The target was tagatose 1,6-diphosphate aldolase from Bacilli.

Target sequence: MLVFEELTQFSSSILLDPEFGLPASRARDEQCGLLWAYEKTGYDTRSTSRLPDCLVEWSVKQLKEAGADAIKFLLYYDVDGDQYVNLQKHAYIEGLGSECQAEGLPFFLEILSYDETIEDNASVEFAKVKPRKVNEAMKVFSDERFGVDVLKVELPVNMNFVEDFGTGEVVYTKEEAVEYFRQQEASTHLPYI

Starting minibinder: SDSELSYARLPDGRFVIVLTKDDTIYLYVDGILYVITKDGVREEKTDLDPHEMLVELAALANQ

Structure prediction before any mutation:
Amino acid sequence: MLVFEELTQFSSSILLDPEFGLPASRARDEQCGLLWAYEKTGYDTRSTSRLPDCLVEWSVKQLKEAGADAIKFLLYYDVDGDQYVNLQKHAYIEGLGSECQAEGLPFFLEILSYDETIEDNASVEFAKVKPRKVNEAMKVFSDERFGVDVLKVELPVNMNFVEDFGTGEVVYTKEEAVEYFRQQEASTHLPYI
Amino acid sequence: SDSELSYARLPDGRFVIVLTKDDTIYLYVDGILYVITKDGVREEKTDLDPHEMLVELAALANQ
């Protein structure tokens, strides 16, 4: 129930489905479970590696005992990034997913893409690589070894650079943008938002 | 200027898109676009698949 409330707040307009979302959202004042963010507030993004940073004092089991109904983690990920950095990220997510599975809590993984060599994610340079960064990361973390139940993801394109959407450079035709959204859906069997 | 676009693939496999723009809600699911206003709900059948619809609604959001 809370999972729908937290997802509804996050994407409230998307999950207003009479069968799954709308009736639950109308009864919201009385029963929300907790979607607990496992990452630290103020996650340091200055490092090019952007290694996972979590609540060091809390296990998933402790969060469940405190009333959490699901676990959410935000991961910065560059699919083309340094091999040893990515190995550490993979091991961390696998461990967290295994703990969530052991405790019977749903595991929500948010993936934010970046490129180690591109400072500005709003740039034309990043827009050119964004479809690959987003869609390949979804493929990676859909592997059953990670125990992810729901992905939270970015658009695979920067819409400001789609033909006729902005006033500057065009990176994608409209047809190319549609194809990148299709590739996004094809990248995972998991539900995603 | 006052618009919000969201989308999801639900656990049951349905792809859902919602755009709120001004006082209108556009909801796409199962090949039908619902246009919801204070005056009621209008259905528009469409041949667009969900990804084509997503790009069209994104364009509308920017108008």
């Amino acid at each position: 129930m809370l999972v729908f409330e937290e997802l509804t707040q996050f994407s409230s307009s998307i999950l207003l489905d009479p069968e799954f979302g709308l009736p639950a959202s109308r009864a919201r004042d009385e029963q929300c479970g907790l979607l607990w963010a496992y990452e630290k507030t103020g996650y340091d993004t200055r490092s090019t590696s952007r290694l996972p940073d979590c609540l060091v004092e809390w296990s998933v089991k402790q969060l469940k005992e405190a009333g959490a109904d699901a676990i959410k983690f935000l991961l910065y990920y560059d699919v083309d990034g340094d091999q040893y950095v990515n190995l550490q990220k993979h091991a961390y997510i696998e461990g967290l997913g295994s703990e969530c599975q052991a405790e019977g809590l749903p595991f929500f993984l948010e993936i934010l893409s970046y490129d180690e060599t591109i400072e500005d994610n709003a740039s034309v340079e990043f827009a050119k690589v964004k479809p690959r960064k987003v869609n390949e990361a979804m493929k990676v973390f859909s592997d059953e070894r990670f125990g992810v139940d729901v992905l939270k993801v970015e658009l695979p394109v920067n819409m400001n650079f789609v033909e006729d959407f902005g006033t500057g450079e065009v990176v994608y035709t409209k047809e190319e943008a549609v194809e990148y959204f299709r590739q996004q859906e094809a990248s995972t069997h998991l539900p995603y938002i | 200027s006052d618009s919000e676009l969201s989308y999801a693939r639900l656990p049951d496999g349905r792809f859902v898109i919602v755009l709120t723009k001004d006082d209108t809600i556009y909801l796409y699911v199962d090949g039908i676009l619902y246009v919801i206003t204070k005056d009621g709900v209008r259905e528009e059948k469409t041949d667009l698949d969900p990804h084509e619809m997503l790009v069209e609604l994104a364009a509308l959001a920017n108008q």

All structures and binding effects here are computed estimates that await experimental confirmation.

The first round changed the binder's E to Y at position 4, R to Y at 9, D to E at 49 and A to T at 58. R9, on the first strand, had hydrogen-bonded to the backbone of target E185, T188, L190 and Y192 and formed a salt bridge with E185. D49 had paired with target R182, A58 had touched target F165, and E4 had no steady partner. One would expect this variant, compared with the starting design, to bind far more weakly. No reliable complex emerged. Losing the arginine's network was a plausible cause, though it was not tested alone.

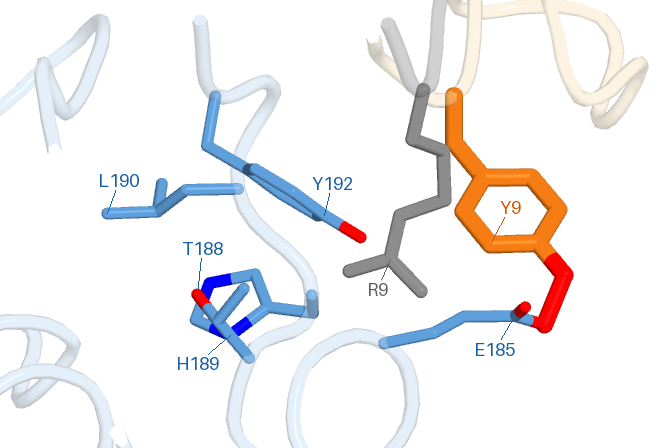
R to Y at position 9, with the old side chain gray, the new orange, and target residues, including E185 and Y192, blue. Throughout, dashed lines are the polar contacts of just the one model drawn; the text goes by what most predictions agree on, which may be fewer bonds.

Round two changed A to F at position 8, R to M at 9, F to V at 15 and H to V at 51. Around the R9 network, A8 had touched target I14 and I193, F15 target E185 and Y192, and H51 target F181, R182 and E185. The set produced much looser predicted binding than the start. The binder could not be placed with confidence, perhaps because several partners of target E185 changed at once.

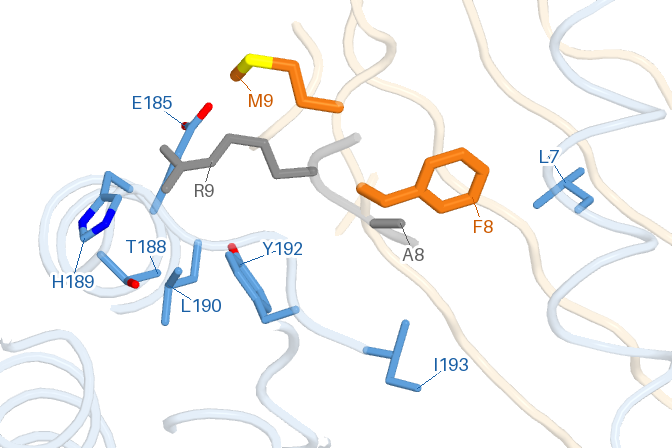
R to M at position 9 and A to F at 8, near target E185, Y192 and I193.

Round three combined R to Y at position 9, P to V at 11, H to V at 51 and E to V at 52. R9 and H51 had shared target E185, P11 had rested on target P191, and E52 had paired with target R182. Binding was expected to decrease sharply relative to the start. Again the model found no dependable arrangement, and the recurring loss of R9 made it the leading suspect.

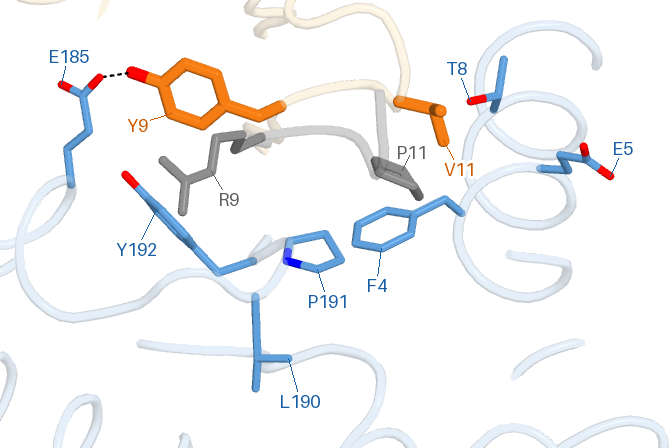
R to Y at position 9 and P to V at 11, near target E185, P191 and Y192.

Round four changed L to V at position 54, where the binder's helix met target F181. One would expect this variant to bind more tightly than the start, and it became the best design so far. Valine kept the F181 contact while the binder shifted and its A58 left target F165. The shorter side chain may have let the helix settle more comfortably.

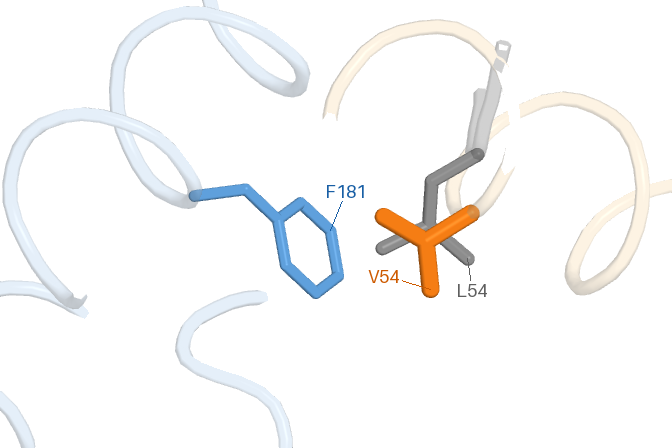
L to V at position 54, beside target F181.

Round five changed V to Y at position 55, a helix residue nestled against target F165, A177, V178 and F181. The substitution produced much looser predicted binding than the best design so far. Tyrosine reached target M159, V162 and K174 but left F165, and binder V18 and I25 came away from target F4. The ring's bulk probably displaced the binder.

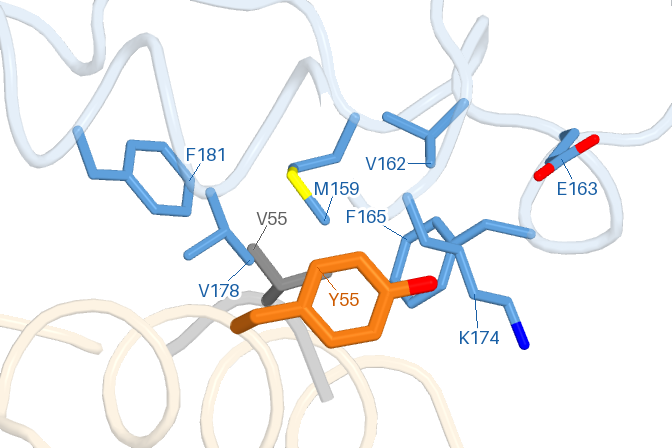
V to Y at position 55, among target M159, F165, K174 and F181.

Round six changed F to Y at position 15, V to L at 18, I to L at 25 and A to Q at 58. F15 had touched target E185 and Y192, V18 and I25 target F4, and A58 target M159. Binding was expected to decrease relative to the best design so far. Q58 added target F165, but Y15 lost target Y192 and neither leucine held a steady contact. Losses along the strands apparently outweighed the gain on the helix.

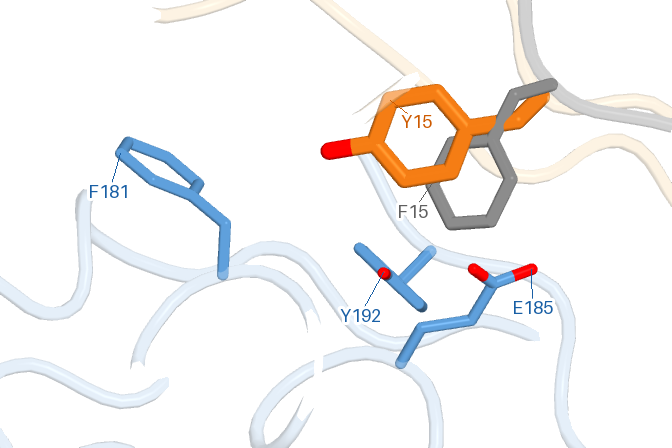
F to Y at position 15, near target F181, E185 and Y192.

Round seven changed only F to S at position 15, whose ring had lain against target E185 and Y192. One would expect this variant, compared with the best design so far, to bind far more weakly. Serine merely grazed E185, and binder R9 lost its salt bridge, suggesting that the ring had supported neighboring contacts.

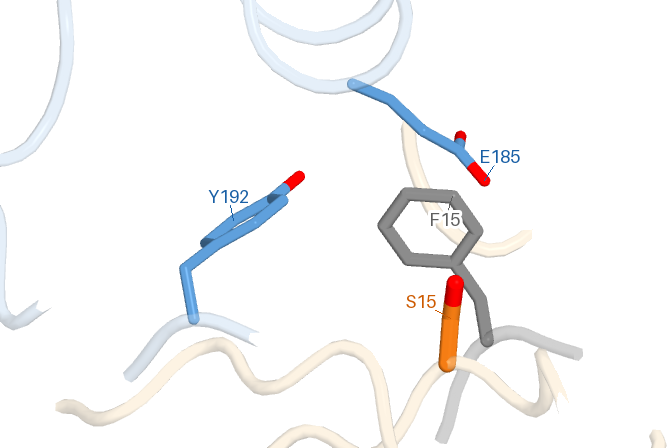
F to S at position 15, beside target E185 and Y192.

Round eight changed V to F at position 55, within the target patch of F165, A177, V178 and F181. This produced much looser modelled binding than the best design so far. Phenylalanine kept those partners and added target M159, V162 and K174, but the binder moved and its R9 lost a hydrogen bond to target E185. Local gains seemingly came at a cost elsewhere.

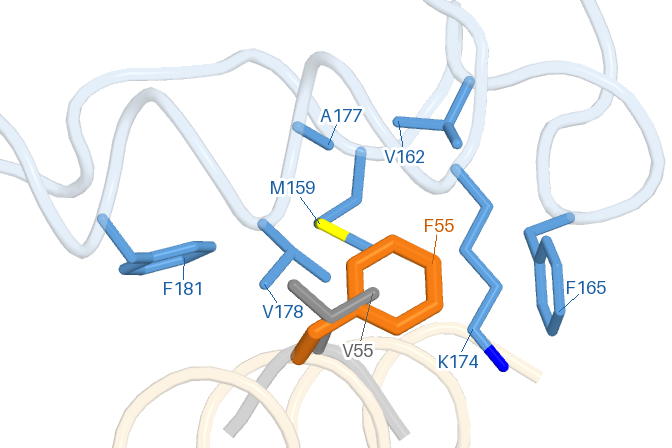
V to F at position 55, among target F165, A177, V178 and F181.

Round nine changed V to M at position 55, against the same patch. Binding was expected to decrease sharply relative to the best design so far. Methionine added target M159, but the binder shifted, losing contacts with target F4 and the salt bridge from its E56 to target K174. In this setting, even a flexible chain appeared too large.

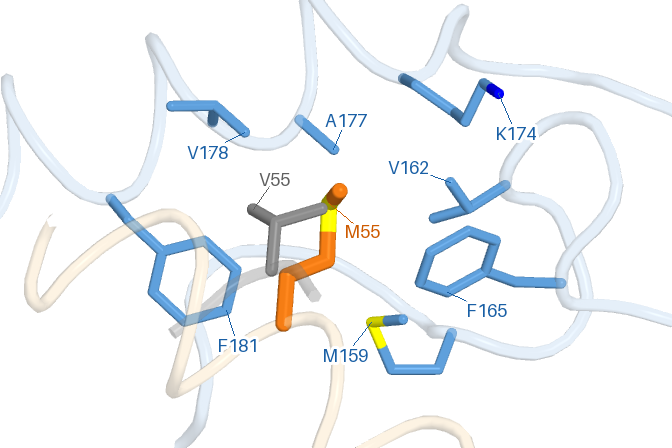
V to M at position 55, among target M159, F165, K174 and F181.

Round ten changed S to V at position 6, a first-strand residue then without a steady target contact. One would expect this variant to bind more tightly than the best design so far, and it was carried forward. Valine met target I193 as the binder shifted. This hydrophobic contact, from a residue well suited to strands, plausibly outweighed the loss of binder R9's salt bridge.

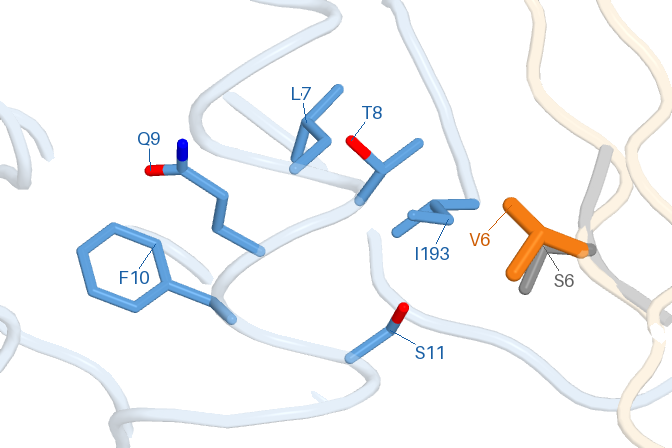
S to V at position 6, near target L7, S11 and I193.

Round eleven changed R to L at position 9, P to V at 11, F to V at 15 and A to Q at 58. R9 had held the target backbone, while P11 had touched target V3 and P191, F15 target E185 and Y192, and A58 target M159. The set produced much looser predicted binding than the best design so far. No trustworthy complex resulted, possibly because leucine could not supply arginine's side-chain hydrogen bonds.

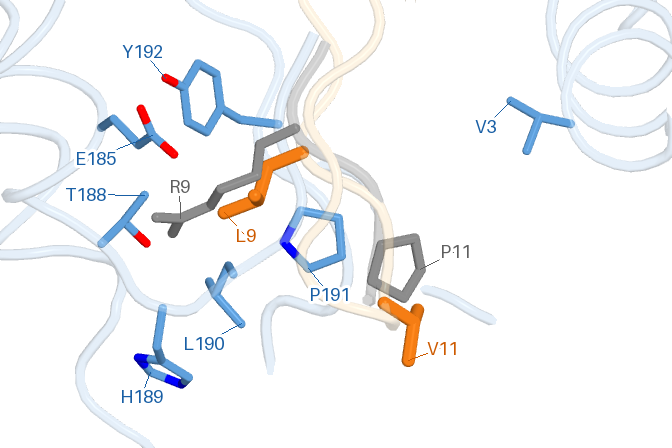
R to L at position 9 and P to V at 11, near target V3, E185, P191 and Y192.

Round twelve changed V to E at position 6, which had touched target I193. Binding was expected to decrease relative to the best design so far. Glutamate only brushed target S11. Although binder R9 regained its salt bridge, the lost hydrophobic contact seemed to matter more.

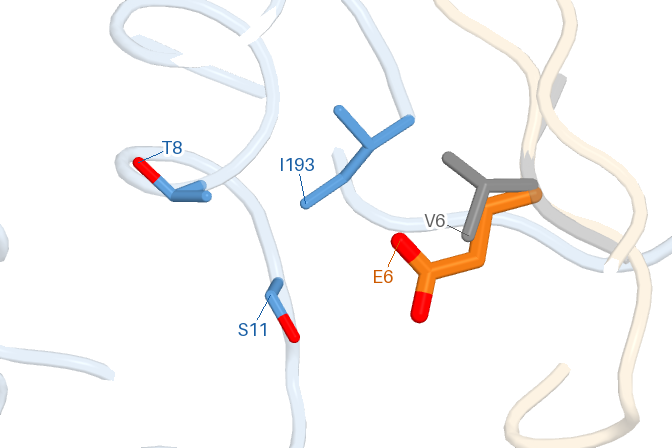
V to E at position 6, near target T8, S11 and I193.

Round thirteen changed V to E at position 6, R to K at 9, V to L at 54 and A to K at 59. The old residues had engaged the target's I193, backbone around T188, F181 and F165, respectively. One would expect this variant to bind more weakly than the best design so far. K9 paired with target E185 and kept the main-chain bond to Y192, but lost arginine's other hydrogen bonds. K59 sat near the like charge of target K174. Either could have contributed, as could E6.

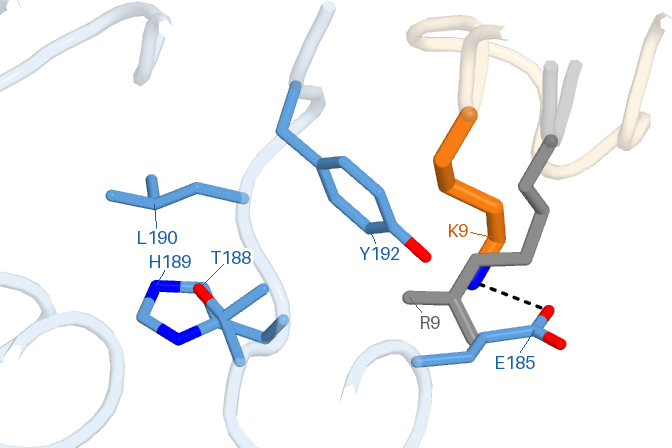
R to K at position 9, near target E185, T188, L190 and Y192.

Round fourteen changed V to L at position 54, V to Y at 55, L to M at 57 and A to L at 58. V54 had touched target F181, V55 the patch around it, and A58 target M159, while L57 had no steady partner. The set produced tighter predicted binding than the best design so far and was kept. L58 spanned target L155, M159, F165 and F181, and Y55 added target V162 and K174 without losing F165. L54 stayed on target F181, M57 made no steady contact, and binder F15 left the interface. Given round five, tyrosine's fit probably depended on its surroundings, though no single substitution could be credited.

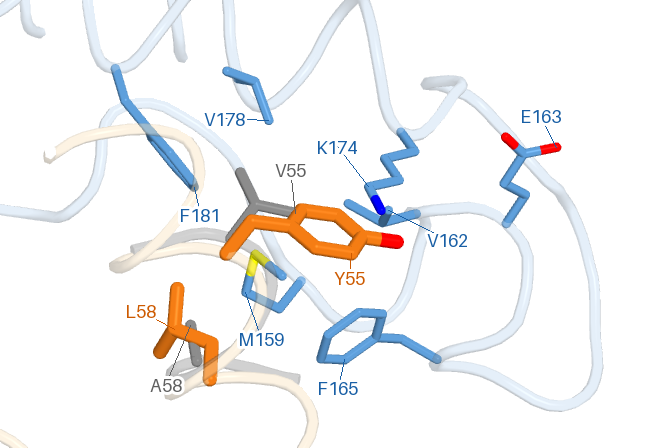
V to Y at position 55 and A to L at 58, among target M159, V162, F165 and F181.

Round fifteen changed A to S at position 8, which had rested on target I193. Binding was expected to stay about level with the best design so far, and alanine was retained. Serine skimmed target I14, Y192 and I193, and binder V6 lost its I193 contact. The contacts did not explain why this cost so little.

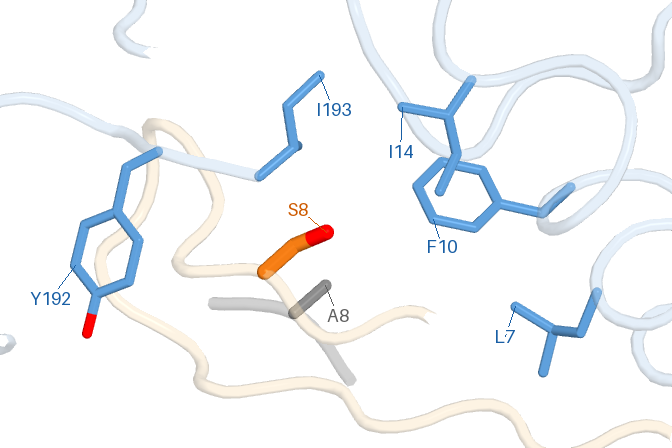
A to S at position 8, near target I14, Y192 and I193.

Round sixteen changed D to A at position 49, a loop residue that had formed a salt bridge with target R182. One would expect this variant to bind more weakly than the best design so far. Alanine found no steady partner, and the binder shifted, its Y7 leaving target L155 and Q184. The charge pair had likely helped position the binder.

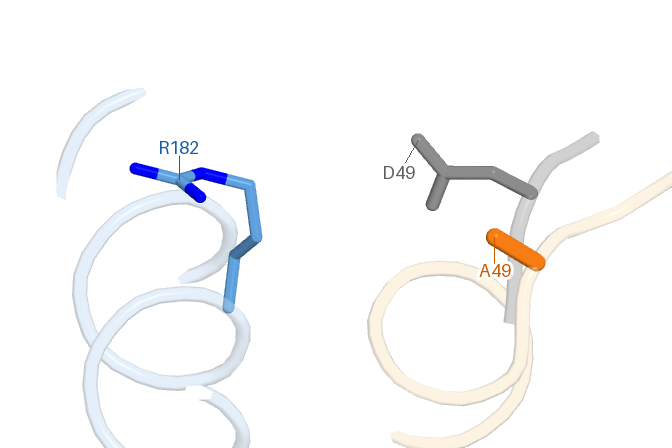
D to A at position 49, beside target R182.

The best design overall came from round fourteen and was predicted to bind far more tightly than the start. It carried S to V at position 6, V to Y at 55, L to M at 57 and A to L at 58, with position 54 back to leucine.

Final sequence: SDSELVYARLPDGRFVIVLTKDDTIYLYVDGILYVITKDGVREEKTDLDPHEMLYEMLALANQ

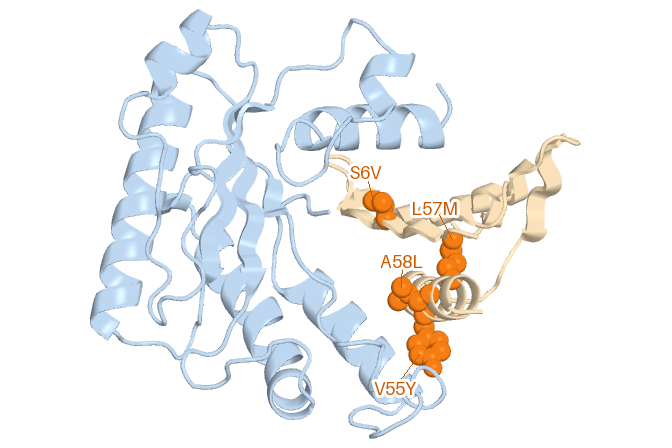
The final complex, with the target pale blue, the binder pale orange and side chains that differ from the start as orange spheres.

The predictions favored arginine at binder position 9 to grip target E185 and the backbone of the following loop, with valine at 6 and a small residue at 8 beside target I193. On the helix, they favored L54, Y55 and L58 together over the hydrophobic surface around target F165 and F181. Aspartate at 49 was preferred opposite target R182, and binder Y7, H51, E52 and E56 supplied further polar contacts that were never tested singly. The predictions argued against sets that replaced R9, glutamate at 6, serine at 15 while that ring was engaged, and enlarging position 55 on its own.